# Fitting an antibody to a helical surface of mixed charge

A helical surface that mixes acidic, basic, amide and hydrophobic side chains is an awkward thing to bind. Covering the hydrocarbon tends to be favorable, but it also strips water from the polar groups next door, which then need new partners. That is the problem posed by our target, a bacterial thiamine-binding protein domain-containing protein.

The target sequence: MLVLFSTFPVDKGESLSSEVARVIQLIDDSGLNYQTTAMGTLIEGEWDQVMALVKQCHMALRQSSRRVYTRLTIDDREGAKDQLTGKVASIETRLGKGIRK

The starting binder, an antibody Fv: VH: EVQLQESGPSLVKPSQTLSLTCSVTGDSNTRGTYSWIRKFPGNKLEYMGYIFFDGLAVYHPSLKSRISITRDTSKNQYYLQLNSVTTEDTATYYCARRQNGYWGQGTSVTVSS VL: DIVLTQSPATLSVTPGDSVSLSCRASQSVSNFLHWYQQKSHESPRLLIKYASKLLSGIPSRFSGSGSGTDFTLSINSVETEDFGMYFCQQALYTPRTFGGGTKLEIK

The predicted pose of the binder on its target:
């Protein structure tokens, strides 16, 4: 299962760097494959793994914020594995060169 | 190699505040997350809480009213403060790097009058 | 909080025996279950992460299996240095919690 995940407090100003770093630290600690992008973090894992991680991240922000906004986009395809590496490699093969990540 | 060492008093009187220090050496990752865990007599382990690199701490709900975990990044030290201790807080206290499971040697604390 | 129930509480064996230690979670923790060993007068030592991933430097006689609620630590041909306490830890939900431990002792 591949998930695009973003979560952030909505009761803070525009300076969210510490909050984003906390969330990334929790994702890194989970041991799941992930890739941070400008639009959020791509996470690969099983349903229960990803949903528990999402809860951890959301609730960590709720300790310091009254309101937290969380978005999930889920691509759940039977039998799919290594989608993060495979998707990037497929694009690089079609372009005939490495892409900037 | 990451090394962690707990230090503080070995004896604390009931109703006082327990204060412990975790000194960390050899950690090239300055954005680590550190935990405090205690082991009671009878081998029961309790995960007390942890602290992010930016100073936000997350606590076990049962301790939330009397625990404080803080840090000093310039000294690479992490602190545990537990208020209003009782004899039930007698335990060996460990600090640990949360990401890779390295634990300190532990420090034994007895709460007794 | 997630309760982890370890069984048996004590397991008495002779060196050379093969053993299995059980850890059962009160709800699914997926594969976010770790195994620690603690010998007398030592700090806990992480043996296995994520149910089955053996850490570098840990003897291959150790293995882990399971997912969801039921987990097993297996030791194939116990050696004298293996005696001590074994704890499981769930790392999926906050707070992280530990099992009550299994004491592996010489018969």
């Amino acid at each position: 299962m591949l998930v695009l995940f973003s979560t952030f407090p909505v009761d803070k100003g525009e300076s969210l760097s510490s909050e984003v770093a906390r969330v990334i630290q929790l994702i890194d600690d989970s041991g799941l494959n992930y890739q941070t992008t400008a639009m959020g973090t791509l996470i690969e894992g099983e349903w229960d793994q990803v949903m528990a991680l999402v809860k951890q991240c959301h609730m960590a922000l709720r300790q310091s914020s009254r309101r937290v906004y969380t978005r999930l986009t889920i691509d759940d395809r039977e039998g799919a594995k290594d989608q993060l590496t495979g998707k990037v490699a497929s694009i690089e093969t079609r372009l005939g060169k490495g892409i900037r990540k | 190699e990451v090394q962690l060492q707990e230090s503080g008093p070995s004896l604390v009187k009931p109703s006082q505040t327990l204060s412990l220090t975790c000194s960390v050496t050899g950690d090239s990752n300055t954005r680590g997350t550190y935990s405090w865990i205690r082991k009671f007599p009878g081998n029961k382990l309790e995960y007390m809480g942890y602290i992010f690199f930016d100073g936000l701490a997350v606590y076990h709900p049962s301790l939330k009213s009397r625990i404080s975990i803080t840090r000093d990044t310039s000294k690479n030290q992490y602190y545990l403060q537990l208020n209003s201790v009782t004899t039930e807080d007698t335990a060996t206290y460990y600090c640990a790097r949360r990401q890779n499971g390295y634990w300190g040697q532990g420090t034994s604390v007895t709460v007794s009058s | 909080d997630i309760v982890l129930t370890q069984s048996p509480a004590t397991l008495s064996v002779t060196p050379g025996d093969s053993v299995s230690l059980s850890c059962r979670a009160s709800q699914s923790v997926s594969n976010f279950l770790h195994w620690y060993q603690q010998k007398s007068h030592e700090s806990p030592r992480l043996l296995i992460k994520y149910a089955s991933k053996l850490l570098s430097g840990i003897p291959s006689r150790f293995s882990g299996s399971g997912s969801g609620t039921d987990f097993t630590l297996s030791i194939n041909s116990v050696e004298t240095e293996d005696f001590g306490m074994y704890f499981c830890q769930q790392a999926l939900y906050t707070p992280r919690t530990f099992g009550g431990g299994t004491k592996l002792e010489i018969k």

Residues are numbered sequentially along each chain, with no antibody numbering scheme. Every structure and outcome here comes from computational prediction, and none is measured.

In the starting model, the heavy-chain loop CDR-H2 lies against target S18, A21, R22 and L26, while CDR-H3 reaches target D29. The light chain covers the neighboring surface around target S30, L32, Q49 and A52. Each round edits the best design so far, the incumbent, and is judged against it.

## Round 1: heavy-chain G32A and Q99R

Together, heavy-chain G32A and Q99R are predicted to be beneficial. In CDR-H3, Q99 rests against target D29, whereas the arginine lies along target D28 and forms a salt bridge with it. Position 32, in CDR-H1, makes no steady target contact as either glycine or alanine.

The new charge pair is a plausible explanation, but the edits arrive together and neither can take the credit alone. Both are carried forward in the new incumbent.

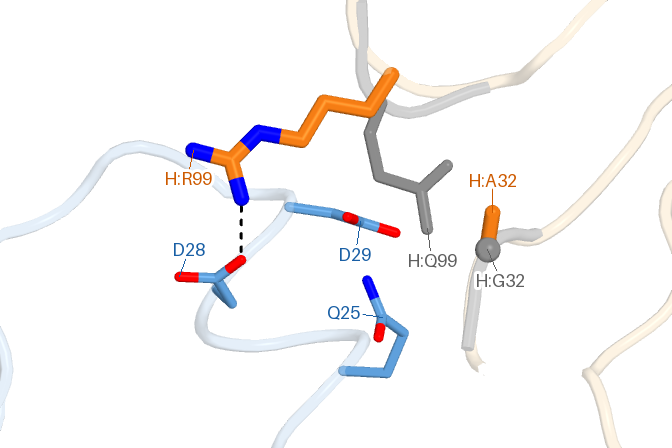
Heavy-chain Q99R and G32A, with old side chains in gray, new ones in orange, and target Q25, D28 and D29 in blue. These views use one predicted model apiece and draw its polar contacts as dashes; some don't hold up in repeat predictions, and the text doesn't count them.

## Round 2: heavy-chain Y50W

Heavy-chain Y50W is predicted to be neutral. The CDR-H2 tyrosine only grazes target L26 and Q56, while the larger tryptophan settles against L26. Hydrogen bonds also appear from heavy-chain D54 to target S18 and from the heavy-chain A57 backbone to target Q63. The added contacts bring no clear advantage, and the incumbent keeps its tyrosine.

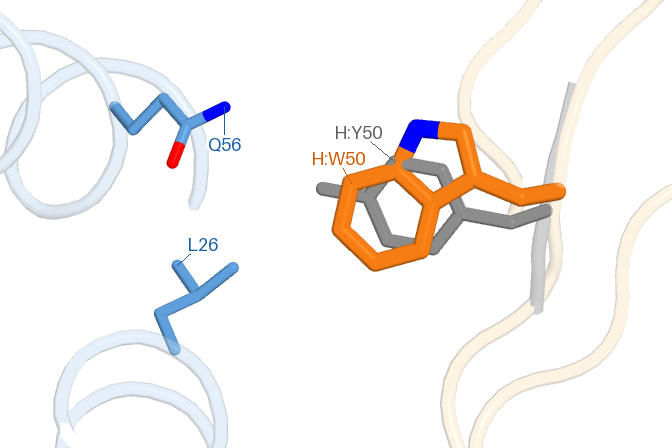
Heavy-chain Y50W beside target L26 and Q56.

## Round 3: heavy-chain R31H and light-chain S30R

With heavy-chain R31H and light-chain S30R, computed binding goes down sharply. In the incumbent, heavy-chain R31 in CDR-H1 brushes target A21 and Q25, and light-chain S30 in CDR-L1 sits against target Q49 and hydrogen bonds to it.

The edited antibody cannot be placed reliably on the target, so there are no new contacts to interpret. A long arginine may fit poorly where a small serine meets Q49, but either edit could be responsible. Both are dropped.

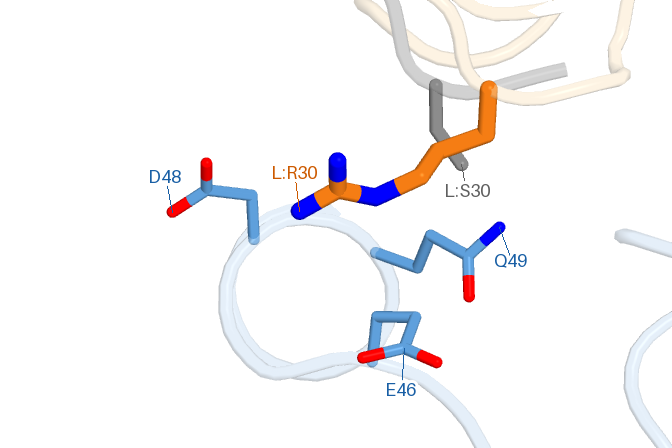
Light-chain S30R with target E46, D48 and Q49.

## Round 4: heavy-chain F53Y

Heavy-chain F53Y leaves predicted affinity about where it is. The CDR-H2 phenylalanine lies against target A21 and R22, and the tyrosine keeps only the A21 contact. Its added hydroxyl finds no steady hydrogen bond partner, which may be why it offers nothing extra. The incumbent stands.

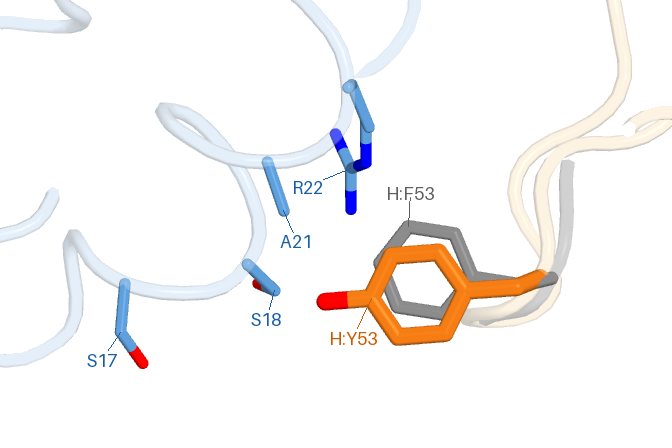
Heavy-chain F53Y near target S17, S18, A21 and R22.

## Round 5: light-chain N31V

Predicted affinity decreases with light-chain N31V. This CDR-L1 asparagine hydrogen bonds to target Q49, a natural pairing because amides can both donate and accept. The valine side chain can do neither and hardly reaches Q49.

Heavy-chain T33 and F53 gain contacts with target Q25, but these apparently do not make up for the lost polar pairing. The asparagine stays.

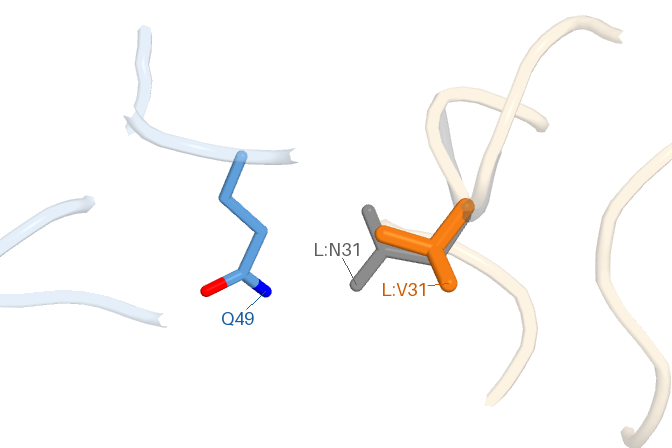
Light-chain N31V at target Q49, with the old binder laid onto the new pose.

## Round 6: heavy-chain Y50Q

Heavy-chain Y50Q is predicted to be deleterious. The tyrosine makes only glancing contact with target L26 and Q56, yet with glutamine the model finds no dependable arrangement of the complex.

Since tryptophan is tolerated here, an aromatic ring may help support the antibody's binding surface, though the target contacts alone cannot establish that. The edit is discarded.

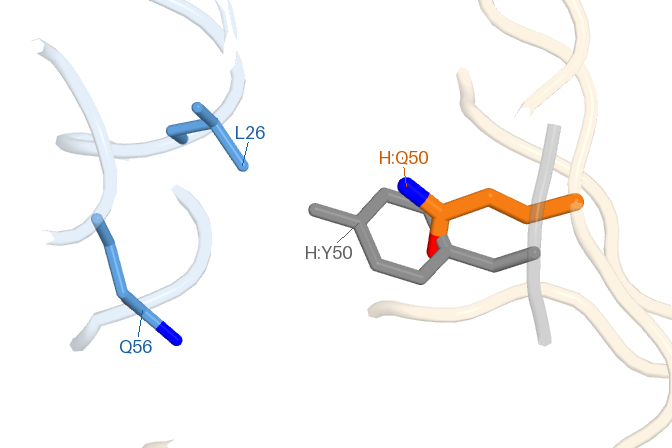
Heavy-chain Y50Q with target L26 and Q56.

## Round 7: heavy-chain R31G

Computed binding holds steady with heavy-chain R31G. The arginine's faint contacts with target A21 and Q25 give way to a hydrogen bond from the glycine backbone to Q25, and light-chain L92 gains contact with target D48.

The arginine side chain therefore looks dispensable in this incumbent. That casts some suspicion on light-chain S30R in round 3, although histidine need not behave like glycine. The incumbent is unchanged.

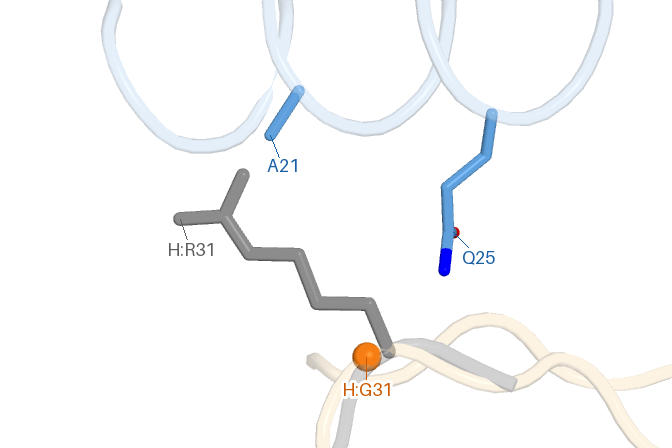
Heavy-chain R31G beside target A21 and Q25.

## Round 8: heavy-chain L56V and light-chain Y93R

The pairing of heavy-chain L56V with light-chain Y93R is predicted to be neutral. In CDR-H2, valine keeps the leucine's contact with target R22 and adds target Q63. In CDR-L3, the tyrosine leans on target A52, while the arginine finds no lasting partner.

Elsewhere, heavy-chain R31 meets target A21 and heavy-chain T33 hydrogen bonds to target Q25. Gains and losses may cancel, or both edits may matter little. Neither is kept.

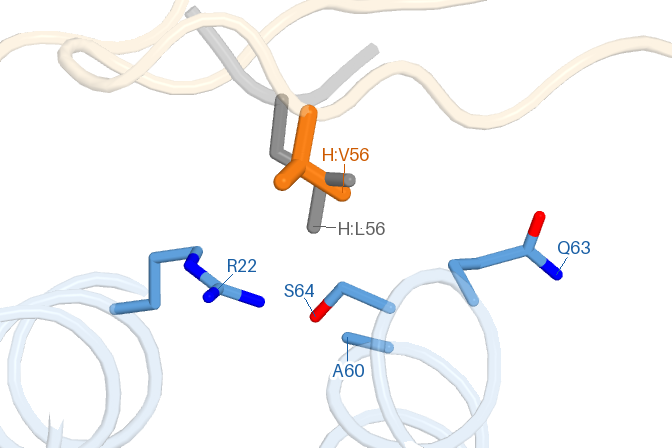
Heavy-chain L56V among target R22, A60, Q63 and S64.

## Round 9: heavy-chain L56I

Predicted affinity increases with heavy-chain L56I. Leucine and isoleucine both rest against target R22, so the contacts do not explain the gain. Isoleucine branches closer to the backbone and might fit the hydrocarbon stretch of that arginine better, but this is conjecture. The edit joins the incumbent.

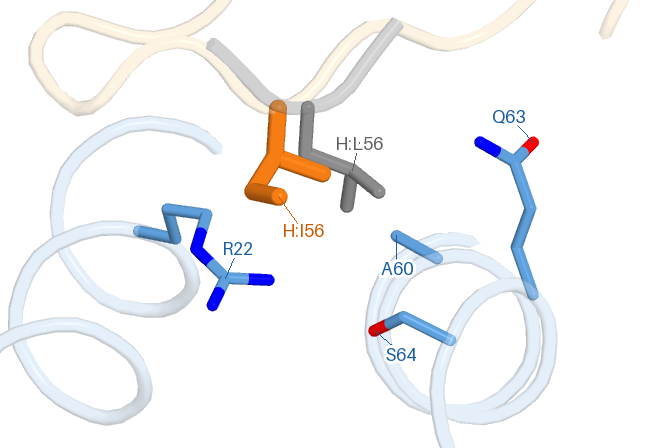
Heavy-chain L56I among target R22, A60, Q63 and S64.

## Round 10: heavy-chain I56E and light-chain F32N

Computed binding goes down when heavy-chain I56E is combined with light-chain F32N. The glutamate still touches target R22 but forms no salt bridge, despite the opposite charges. In CDR-L1, the phenylalanine covers target L32 and Q49, whereas the asparagine holds no steady contact. Light-chain S30 also loses its hydrogen bond to target Q49.

Each edit replaces a hydrophobic side chain with a polar one that gains no polar bond to the target, so either could be costly. Both are rejected.

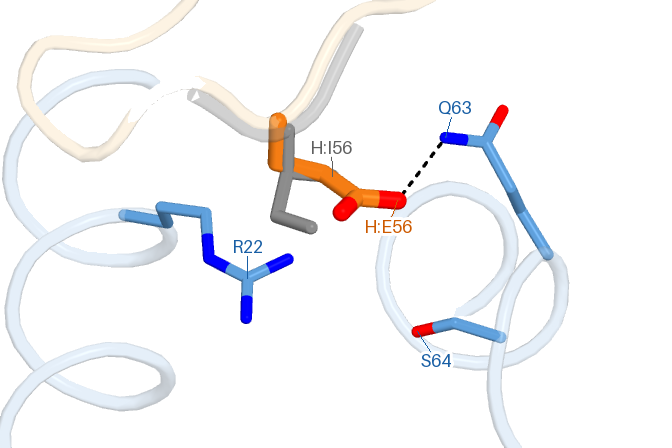
Heavy-chain I56E with target R22, Q63 and S64.

## Round 11: light-chain F32I

Light-chain F32I makes little difference to predicted affinity. Isoleucine retains the contact with target Q49 but gives up target L32, and light-chain L92 comes away from target A52. An aromatic ring is apparently not essential here, but with no gain the incumbent keeps phenylalanine.

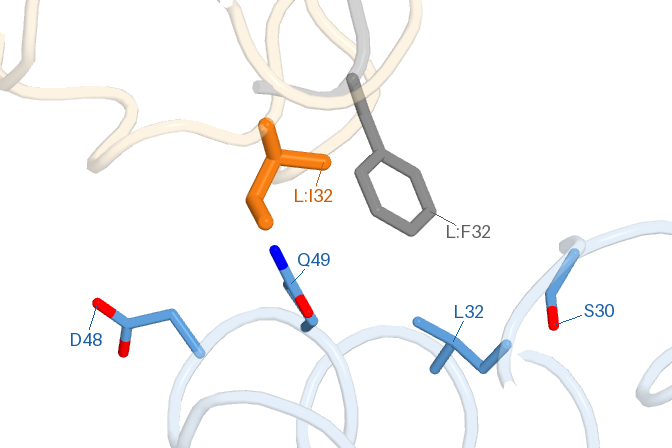
Light-chain F32I near target S30, L32, D48 and Q49.

## Round 12: light-chain F32L

Light-chain F32L is predicted to be neutral. Leucine stays on target Q49 and trades target L32 for D48. Its neighbors adjust: light-chain S30 moves its hydrogen bond from target Q49 to D48, light-chain N31 gains one to target E46, and light-chain L92 leaves target Q49 and A52.

This region seems to accept several hydrophobic shapes, perhaps because the target offers alternative polar partners close together. The edit is not adopted.

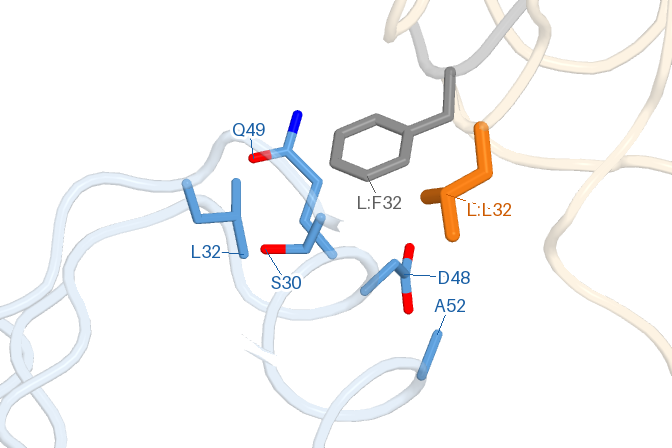
Light-chain F32L near target S30, L32, D48, Q49 and A52.

## Round 13: heavy-chain Y50P

Heavy-chain Y50P lowers predicted affinity. In the current incumbent, the tyrosine sits against target L26. With proline, the antibody adopts a different pose, in which this residue only skims target Q25.

Proline removes the aromatic ring and also constrains the backbone. Taken with the glutamine and tryptophan results, this suggests that the position favors a large aromatic side chain. Tyrosine remains.

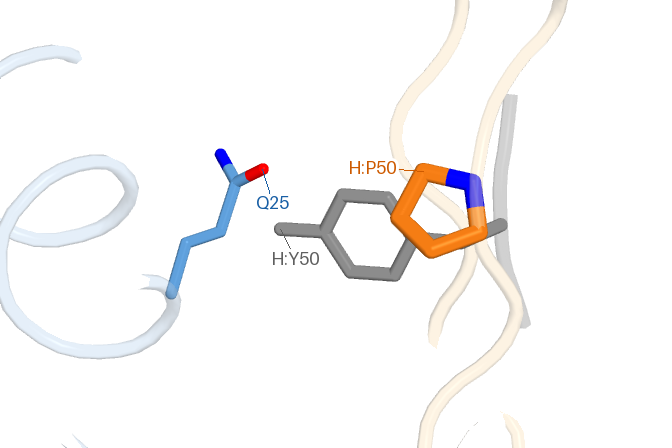
Heavy-chain Y50P and target Q25, with the old binder laid onto the new pose.

## Round 14: light-chain N31L and L92Y

Light-chain N31L and L92Y together are predicted to be strongly deleterious. At position 31, leucine touches target Q49 but cannot reproduce the asparagine's hydrogen bond. At position 92, in CDR-L3, the original leucine spans target D48, Q49 and A52, while tyrosine meets only A52.

The pose shifts, and the light chain gains contacts, including a salt bridge from its R96 to target D29. Meanwhile heavy-chain Y50 and D54 lose their packing against target L26 and R22, respectively, and heavy-chain R99 loses its hydrogen bond to the target D28 backbone. Round 5 makes the missing asparagine a plausible contributor, but the two edits cannot be separated. Neither goes forward.

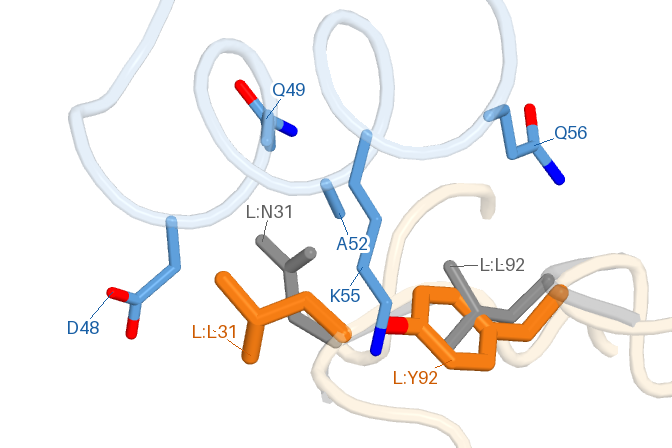
Light-chain L92Y and N31L with target D48, Q49, A52, K55 and Q56, the old binder laid onto the new pose.

## Round 15: heavy-chain T33L

With heavy-chain T33L, computed binding goes up sharply. The CDR-H1 threonine hydrogen bonds to target D29. Leucine gives up that bond and lies across target Q25 and D29, which are about a helical turn apart.

The rest of the loop engages too. Heavy-chain R31 rests on target D28 and hydrogen bonds to target Y34, and the heavy-chain A32 backbone hydrogen bonds to target Q25, although heavy-chain R99 loses contact with target D29. Polar side chains have hydrocarbon stems, and a leucine fitted against them may seat the loop so that its neighbors can bond. This design becomes the incumbent.

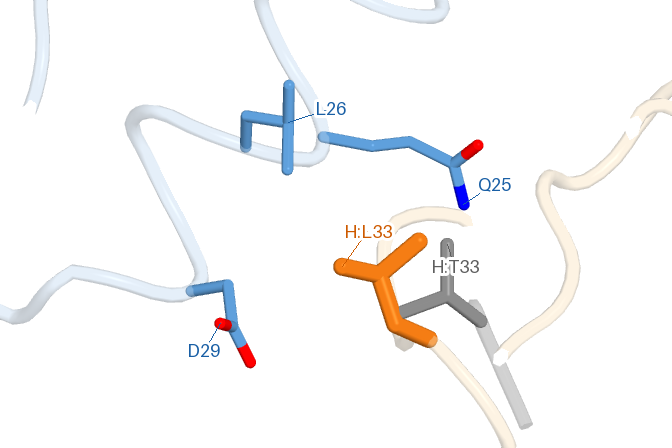
Heavy-chain T33L beside target Q25, L26 and D29.

## Round 16: heavy-chain R98T

Heavy-chain R98T causes a large decrease in predicted affinity. The CDR-H3 arginine lies against target D29 and forms a salt bridge with it, while the short, uncharged threonine scarcely reaches it. Light-chain Y50 gains contact with target S30, but the heavy-chain A57 backbone loses its hydrogen bond to target Q63.

The likeliest cause is the removal of a positive partner for a carboxylate within the interface. The incumbent keeps its arginine.

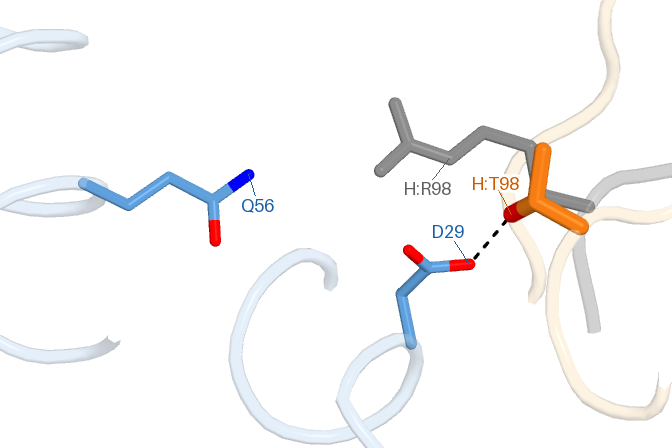
Heavy-chain R98T with target D29 and Q56.

## The final design

The best design is the incumbent from round 15, carrying heavy-chain G32A, T33L, L56I and Q99R with an unchanged light chain. Its predicted binding is far better than that of the starting antibody, and its interface is modelled with confidence.

The final sequence: VH: EVQLQESGPSLVKPSQTLSLTCSVTGDSNTRALYSWIRKFPGNKLEYMGYIFFDGIAVYHPSLKSRISITRDTSKNQYYLQLNSVTTEDTATYYCARRRNGYWGQGTSVTVSS VL: DIVLTQSPATLSVTPGDSVSLSCRASQSVSNFLHWYQQKSHESPRLLIKYASKLLSGIPSRFSGSGSGTDFTLSINSVETEDFGMYFCQQALYTPRTFGGGTKLEIK

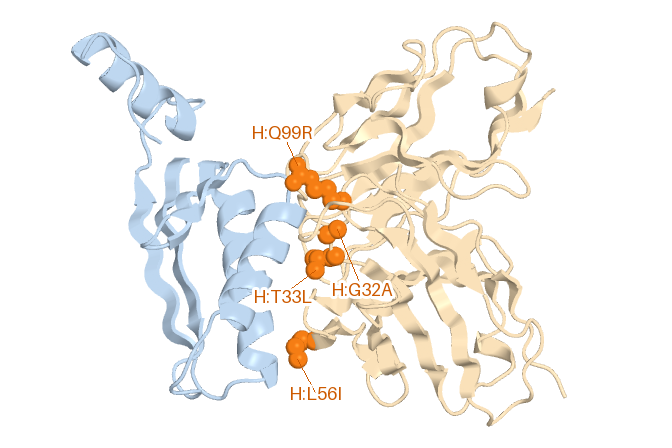
The final complex, with the target in pale blue, the binder in pale orange, and side chains that differ from the start as orange spheres.

## What this target wants from a binder

The predictions favor a heavy chain that follows the changing chemistry of the target helix from S18 to D29. The acidic end calls for positive charge, above all heavy-chain R98 opposite target D29. Heavy-chain R99 opposite target D28 fits the same pattern, though its benefit is seen only together with G32A.

Along the helix, the predictions reward well-shaped hydrophobic side chains: leucine at heavy-chain 33 against target Q25 and D29, and isoleucine at heavy-chain 56 against target R22. Heavy-chain 50 favors an aromatic ring near target L26, and heavy-chain 53 accepts phenylalanine or tyrosine. Heavy-chain F52 and the salt bridge from heavy-chain D54 to target R22 also belong to the modelled interface, but neither is tested by an edit.

Around target Q49, the predictions favor keeping a hydrogen-bonding asparagine at light-chain 31 and, less certainly, a small serine at light-chain 30. Light-chain 32 accepts phenylalanine, isoleucine or leucine.

The changes to avoid are removing the arginine at heavy-chain 98, giving up the aromatic ring at heavy-chain 50, and making light-chain 31 hydrophobic. Polar replacements at heavy-chain 56 and light-chain 32, and bulkier ones at light-chain 30 and 92, are also suspect, though that evidence comes only from paired edits.